Designing a minibinder against a DUF306 domain protein

The target is a DUF306 domain-containing protein from Betaproteobacteria, possibly just one domain of it.

Target sequence: MNMPSLRTRGFLHPLIWLLPAVLSMLTACAGATSAPGGAVALVGTEWQLQSINGQPVMDRSRASLQFPESGRVAGNGSCNTFVGAVAIDNESIIFRQMASTKMACMGGASEQESRYMEALRQAQRYQVIDGQLLIHVQGMEQPLRFKKK

Starting binder: QNFKKFFKFFFELFLYYIKKKKLKGLSEEELEELFEEVAENMEFEDDEAYDFMKEQFIDFIKNQ

The site spans the target strands carrying Q66, R72 to A74, T81 to G84 and A99 to T101, along with loop residues such as P68, E69, Q97, M98 and K102. The binder has three helices and a short strand. All structures and outcomes here come from a structural model, so they are plausible predictions that no experiment has checked.

Each mutant is built from the best design so far and compared with it. Edited positions always belong to the binder.

1. In the first helix, F3 rests against target P68, E69 and R72, and F6 against T81 and V83. E40 hydrogen-bonds to the backbone of target K102, and A49 meets Q97. What happens with F3->L, F6->L, E40->D and A49->T? Result: Predicted binding is greatly reduced. L3 loses target P68 and L6 trades T81 for A74, while D40 and T49 keep the old contacts. Leucines may cover this surface less well than rings do, though no edit is tested alone.

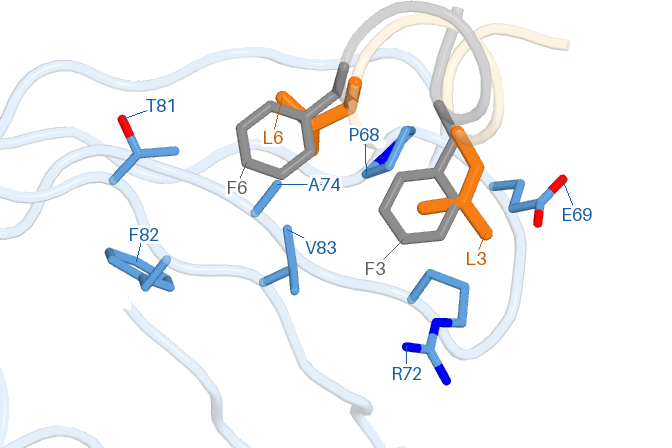
F3->L and F6->L near target P68, E69, R72, T81 and V83, with old side chains gray, new ones orange and target residues blue. These views use one predicted model apiece and draw its polar contacts as dashes; the text counts only contacts that most of the models share.

2. F6 lies on target T81 and V83, and E43 in the binder's strand pairs backbone to backbone with target S100. How do F6->R and E43->D fare? Result: Computed binding goes down. R6 hydrogen-bonds to target Q66 and touches A74 but leaves T81 and V83. D43 keeps the pairing and adds target K102. The new polar bond probably fails to repay the lost hydrophobic contact.

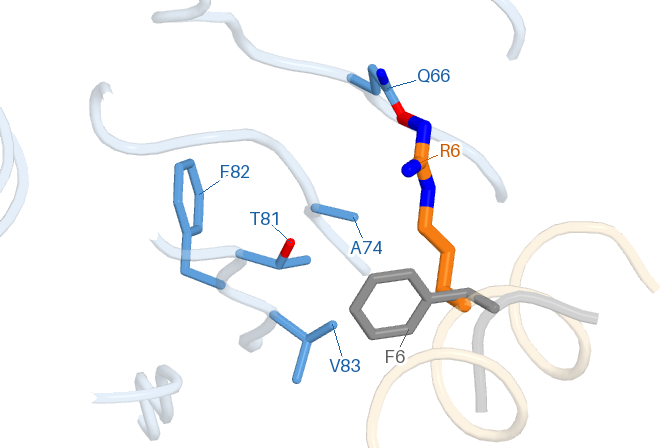
F6->R beside target Q66, A74, T81 and V83.

3. N41 makes a backbone hydrogen bond with target K102, and A49 sits against Q97. What follows from N41->S and A49->H? Result: The mutant scores far below the starting design, and the model cannot place it reliably. Histidine may crowd the space that alanine fits, or serine may support the local backbone less well.

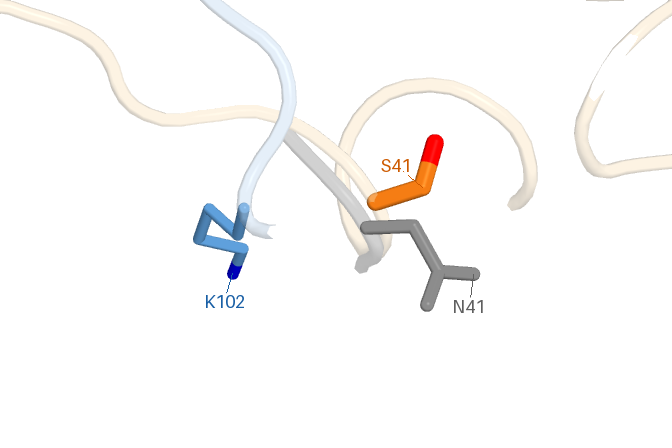
N41->S beside target K102.

4. Q1 only grazes target E46, Q66 and P68, while E43 pairs with S100. What do Q1->S and E43->D do? Result: Predicted binding is essentially unchanged, and the starting design stays. S1 brushes target E69, and D43 again keeps the pairing and touches K102. A backbone bond can plausibly survive a shorter side chain, which points to F6->R as the costly edit in mutant 2.

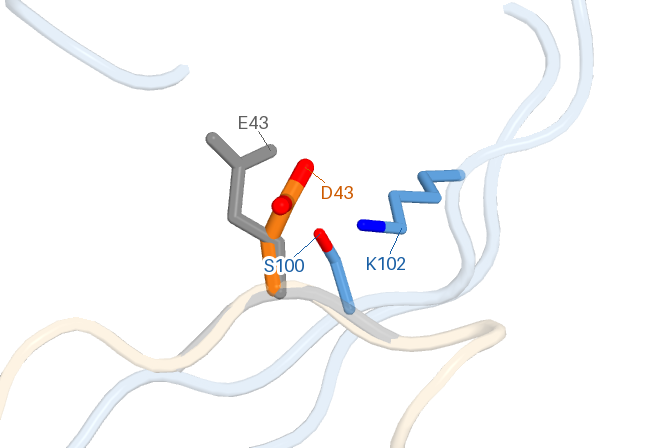
E43->D with target S100 and K102.

5. E12 and D51 have no lasting contact with the target. M42 skims target A99 to K102, and D46 skims Q97. What is the effect of E12->D, M42->A, D46->N and D51->E? Result: There is a large predicted loss, with no dependable binding position. Such faint original contacts do not explain it, although the binder's own fold may be disturbed.

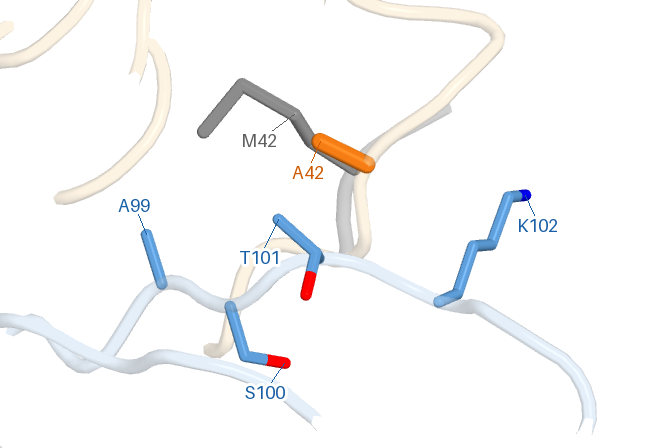
M42->A near target A99 to K102, with the mutant laid onto the earlier design's pose.

6. F6 covers target T81 and V83, and E40 bonds to the backbone of K102. Where do F6->Q and E40->S lead? Result: The pair is predicted to diminish binding. S40 keeps the bond, but F3 slips off target E69. Like arginine, Q6 hydrogen-bonds to target Q66 and gives up T81 and V83, again suggesting that a polar group is a poor substitute for the ring.

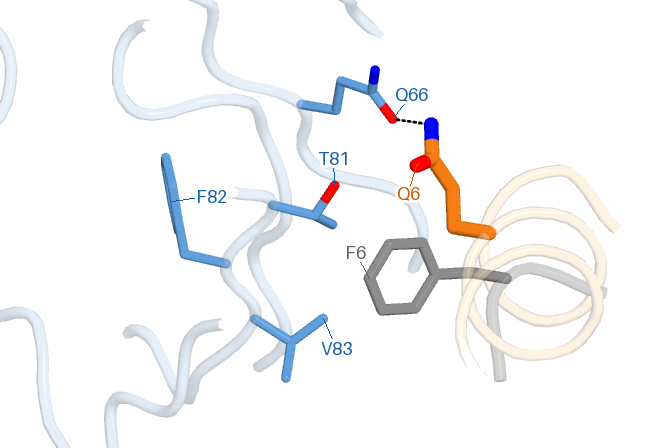
F6->Q among target Q66, T81 and V83.

7. Q1 lightly touches target E46, Q66 and P68, and D46 lightly touches Q97. N41 bonds with the backbone of target K102, and M53 lies against V83 and A99. How does the binder respond to Q1->Y, N41->W, D46->Q and M53->W? Result: Computed binding falls steeply, and the model finds no convincing arrangement. Tryptophan may be too bulky at either position, but the cause is not isolated.

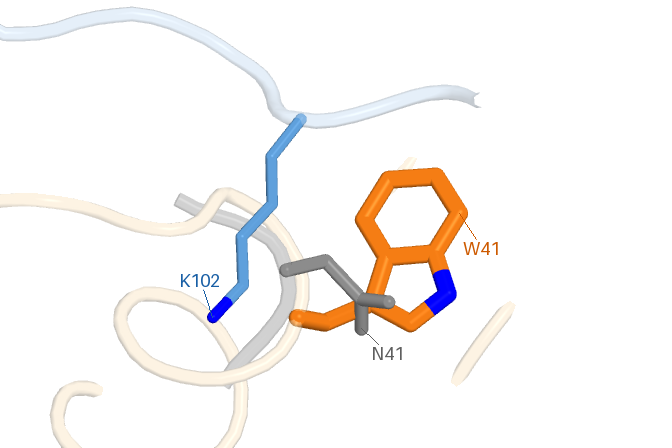
N41->W by target K102, with the mutant overlaid on the earlier design's pose.

8. F6 contacts target T81 and V83, F7 contacts V83, M42 skims A99 to K102, and M53 contacts V83 and A99. What comes of F6->Y, F7->L, M42->A and M53->I? Result: Predicted binding is greatly improved, making this the best design so far, and all four edits carry forward. Y6 lies against target Q66, P68 and A74 and hydrogen-bonds to E46. L7 keeps target V83, I53 keeps A99, and A42 remains marginal. Binder F3 and F10 now reach target V83, and F9 reaches T81. Tyrosine offers both a ring and a polar tip, and the smaller neighbors may let the helix settle closer, but the credit belongs to the set.

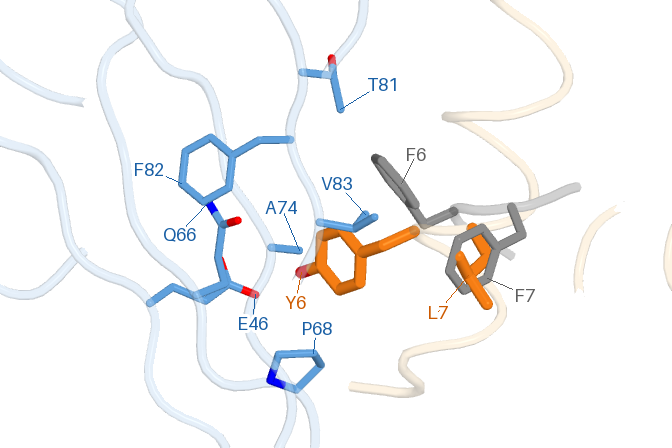
F6->Y and F7->L with target E46, Q66, P68, A74 and V83.

9. N41 bonds with the backbone of target K102, and F44 in the binder's strand rests on target A99. What about N41->D with F44->M? Result: This mutant scores far below the best design so far and cannot be placed with confidence. Flexible methionine may brace the strand less well than a ring. Every replacement of N41 has also coincided with an uncertain pose, though always alongside other edits.

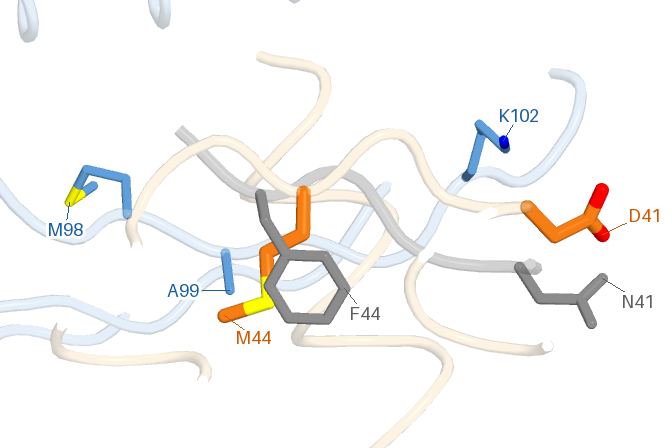
N41->D and F44->M near target M98, A99 and K102, with the mutant laid onto the earlier design's pose.

10. F3 touches target P68, E69, R72 and V83 and hydrogen-bonds to the backbone of E69. A42 brushes target S100 and K102. How do F3->Y and A42->V compare? Result: Computed binding goes down sharply. Y3 touches the same residues but loses the hydrogen bond, and V42 stays peripheral. These small changes hardly explain so large a drop, though the added hydroxyl or the branched valine may fit poorly.

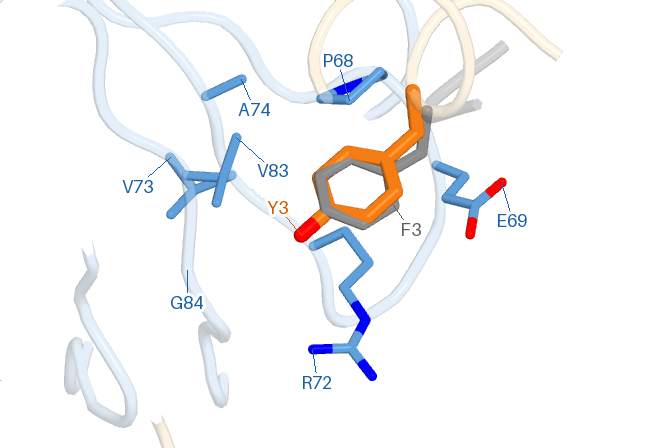
F3->Y against target P68, E69, R72 and V83.

11. Q1 grazes target G44, P68 and E69, while F10 spans T81, V83 and A99 to T101. What changes with Q1->E and F10->W? Result: The outcome is a predicted loss. E1 bonds to the backbone of target E69, and W10 hydrogen-bonds to T81 and adds F82. However, binder Y6 loses its bond to target E46, F9 leaves T81, and E45 leaves R96. The larger ring may gain its contacts by displacing its neighbors.

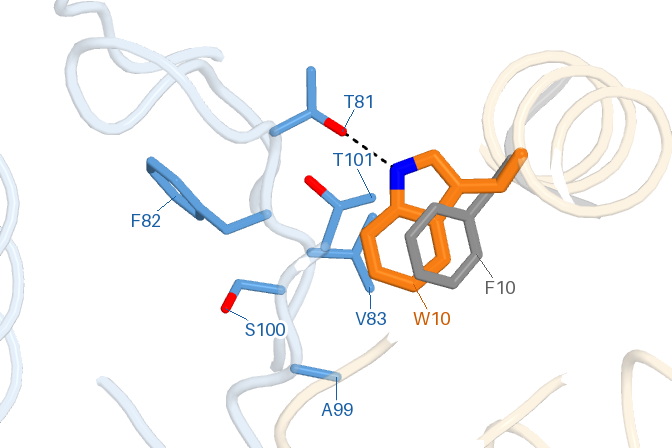
F10->W with target T81, F82, V83 and A99 to T101, the old binder laid onto the new pose.

12. Q1 is at the fringe near target P68 and E69. L7 meets target V83, L13 meets T101, and E43 pairs with S100 and touches K102. What do Q1->K, L7->W, L13->F and E43->D bring? Result: Predicted binding is strongly reduced. K1 makes no lasting contact, and D43 behaves as before. W7 adds target R72, G84 and a bond to the backbone of V73, and F13 adds M103. But the binder shifts: F3 loses target V83, Y6 loses P68, and N41 loses its bond with K102. The added bulk probably pushes it out of position.

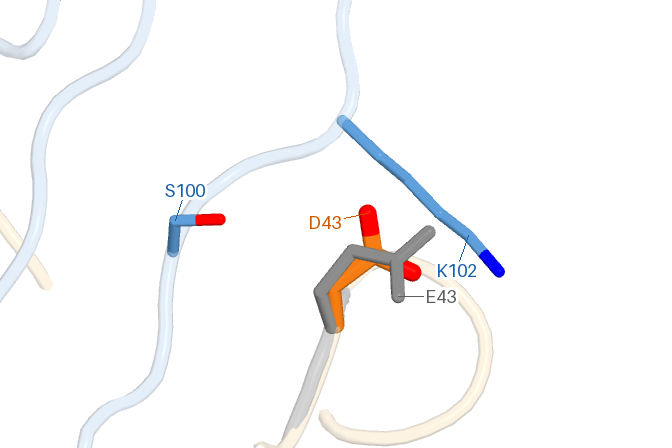
E43->D next to target S100 and K102.

13. N2 just reaches target P68 and E69. E45, in the loop after the binder's strand, lies along target R96 and M98 and bonds to the backbone of Q97 and M98. What is the outcome of N2->A and E45->Q? Result: The edits are predicted to boost binding, and both carry forward into the new best design so far. A2 nestles against target P68 and bonds to the backbone of E69. Q45 keeps the old contacts and adds target R121. Binder L13 gains target T81, while E48 loses its hydrogen bond to Q97. Alanine may steady the start of the helix, and a neutral amide may suit the backbone groups near position 45, but neither edit is tested alone.

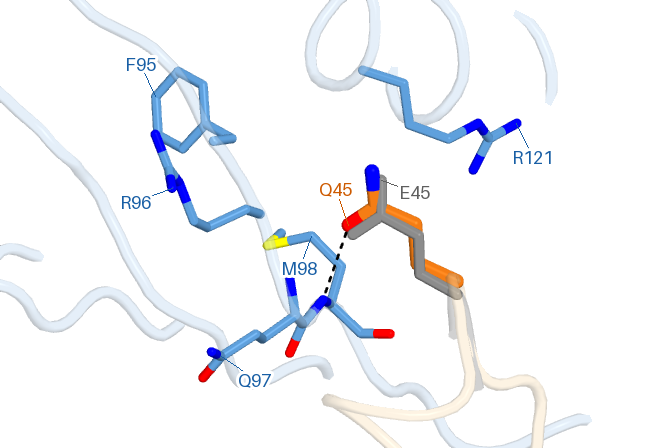
E45->Q with target R96, Q97, M98 and R121.

14. I18 in the first helix and Q56 in the third make no consistent contact with the target. Do I18->Y and Q56->E matter? Result: They bring a large predicted loss. Neither new residue engages the target, and binder L7 even gains contact with target V83. The interface offers no explanation, so the cause may lie within the binder's fold.

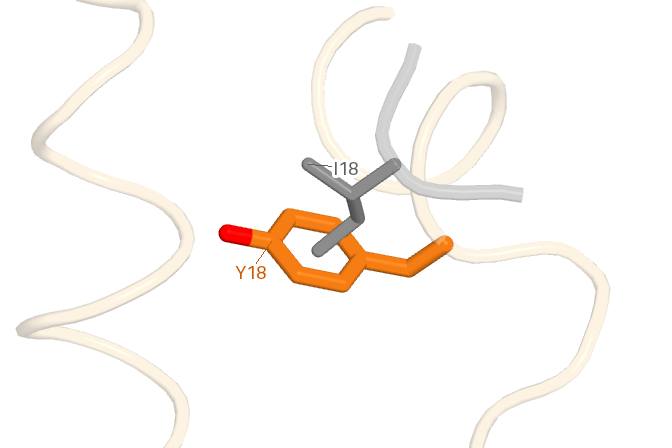
I18->Y, with no target residue close enough to be drawn.

15. E40 bonds to the backbone of target K102, and I53 rests on A99. How does the design fare with E40->K and I53->V? Result: Computed binding goes down. K40 loses the bond, and V53 scarcely reaches target A99. Binder L7 gains target V83, but L13 leaves T81. Lysine may be repelled by target K102, and valine may be too short to fill the space.

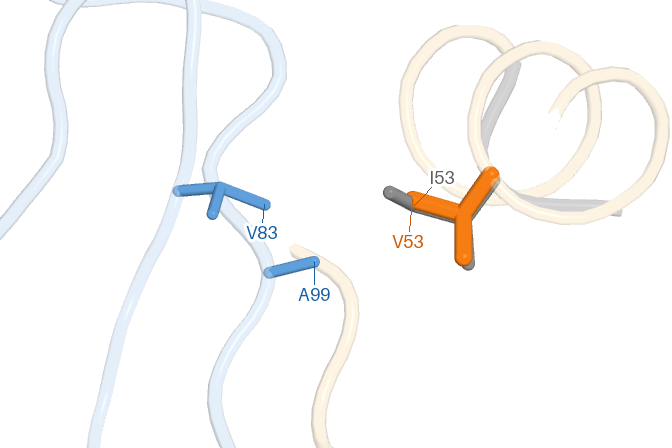
I53->V near target V83 and A99.

16. L13 lies against target T81 and T101, and E48 against Q97. What do L13->Y and E48->D do? Result: The mutant scores below the best design so far. D48 keeps target Q97, while Y13 holds T101 and trades T81 for M103. Binder F9 loses target T81, and Y17 loses M103. As with phenylalanine in mutant 12, a ring here reaches target M103, but it may unsettle the neighboring side chains.

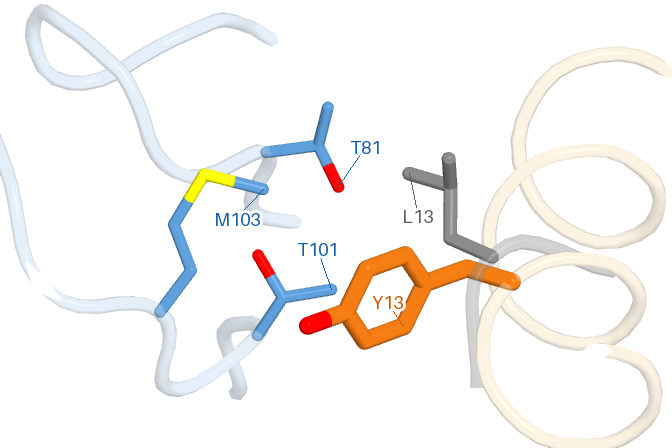
L13->Y among target T81, T101 and M103.

The best design overall is mutant 13, which carries N2->A, F6->Y, F7->L, M42->A, E45->Q and M53->I. Its predicted binding is far better than that of the starting design, and the model is confident of its interface.

Final sequence: QAFKKYLKFFFELFLYYIKKKKLKGLSEEELEELFEEVAENAEFQDDEAYDFIKEQFIDFIKNQ

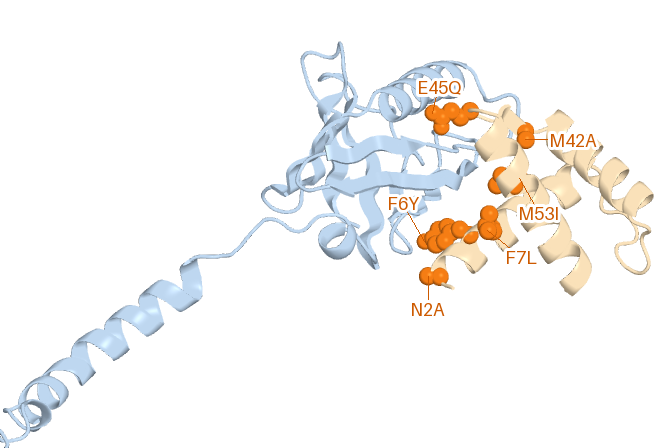
The whole final complex, with the target pale blue, the binder pale orange and the side chains that differ from the start as orange spheres.

For this target, the predictions favor a largely hydrophobic first helix laid across the strands. That means phenylalanine at binder position 3 against target P68, E69, R72 and V83, tyrosine at 6 against Q66, P68 and A74, and phenylalanine at 10 across T81, V83 and A99 to T101. Binder F9, F14 and Y17 extend this face, with moderately sized leucines at 7 and 13 and a small alanine at 2.

They also favor backbone pairing along the target's M98 to K102 edge, through binder N41, E43 and Q45, with aspartate apparently tolerated at 43. Binder F44 and I53 cover target A99, a small A49 sits by Q97, and F52 meets R72.

The predictions weigh against losing the ring at binder position 6, enlarging 3, 7, 10 or 13, replacing N41, placing lysine at 40, and putting tryptophan or valine at 53. Each of these lessons is an inference from combined edits. Extra contacts do not guarantee a predicted gain, and positions away from the interface are not necessarily free to change.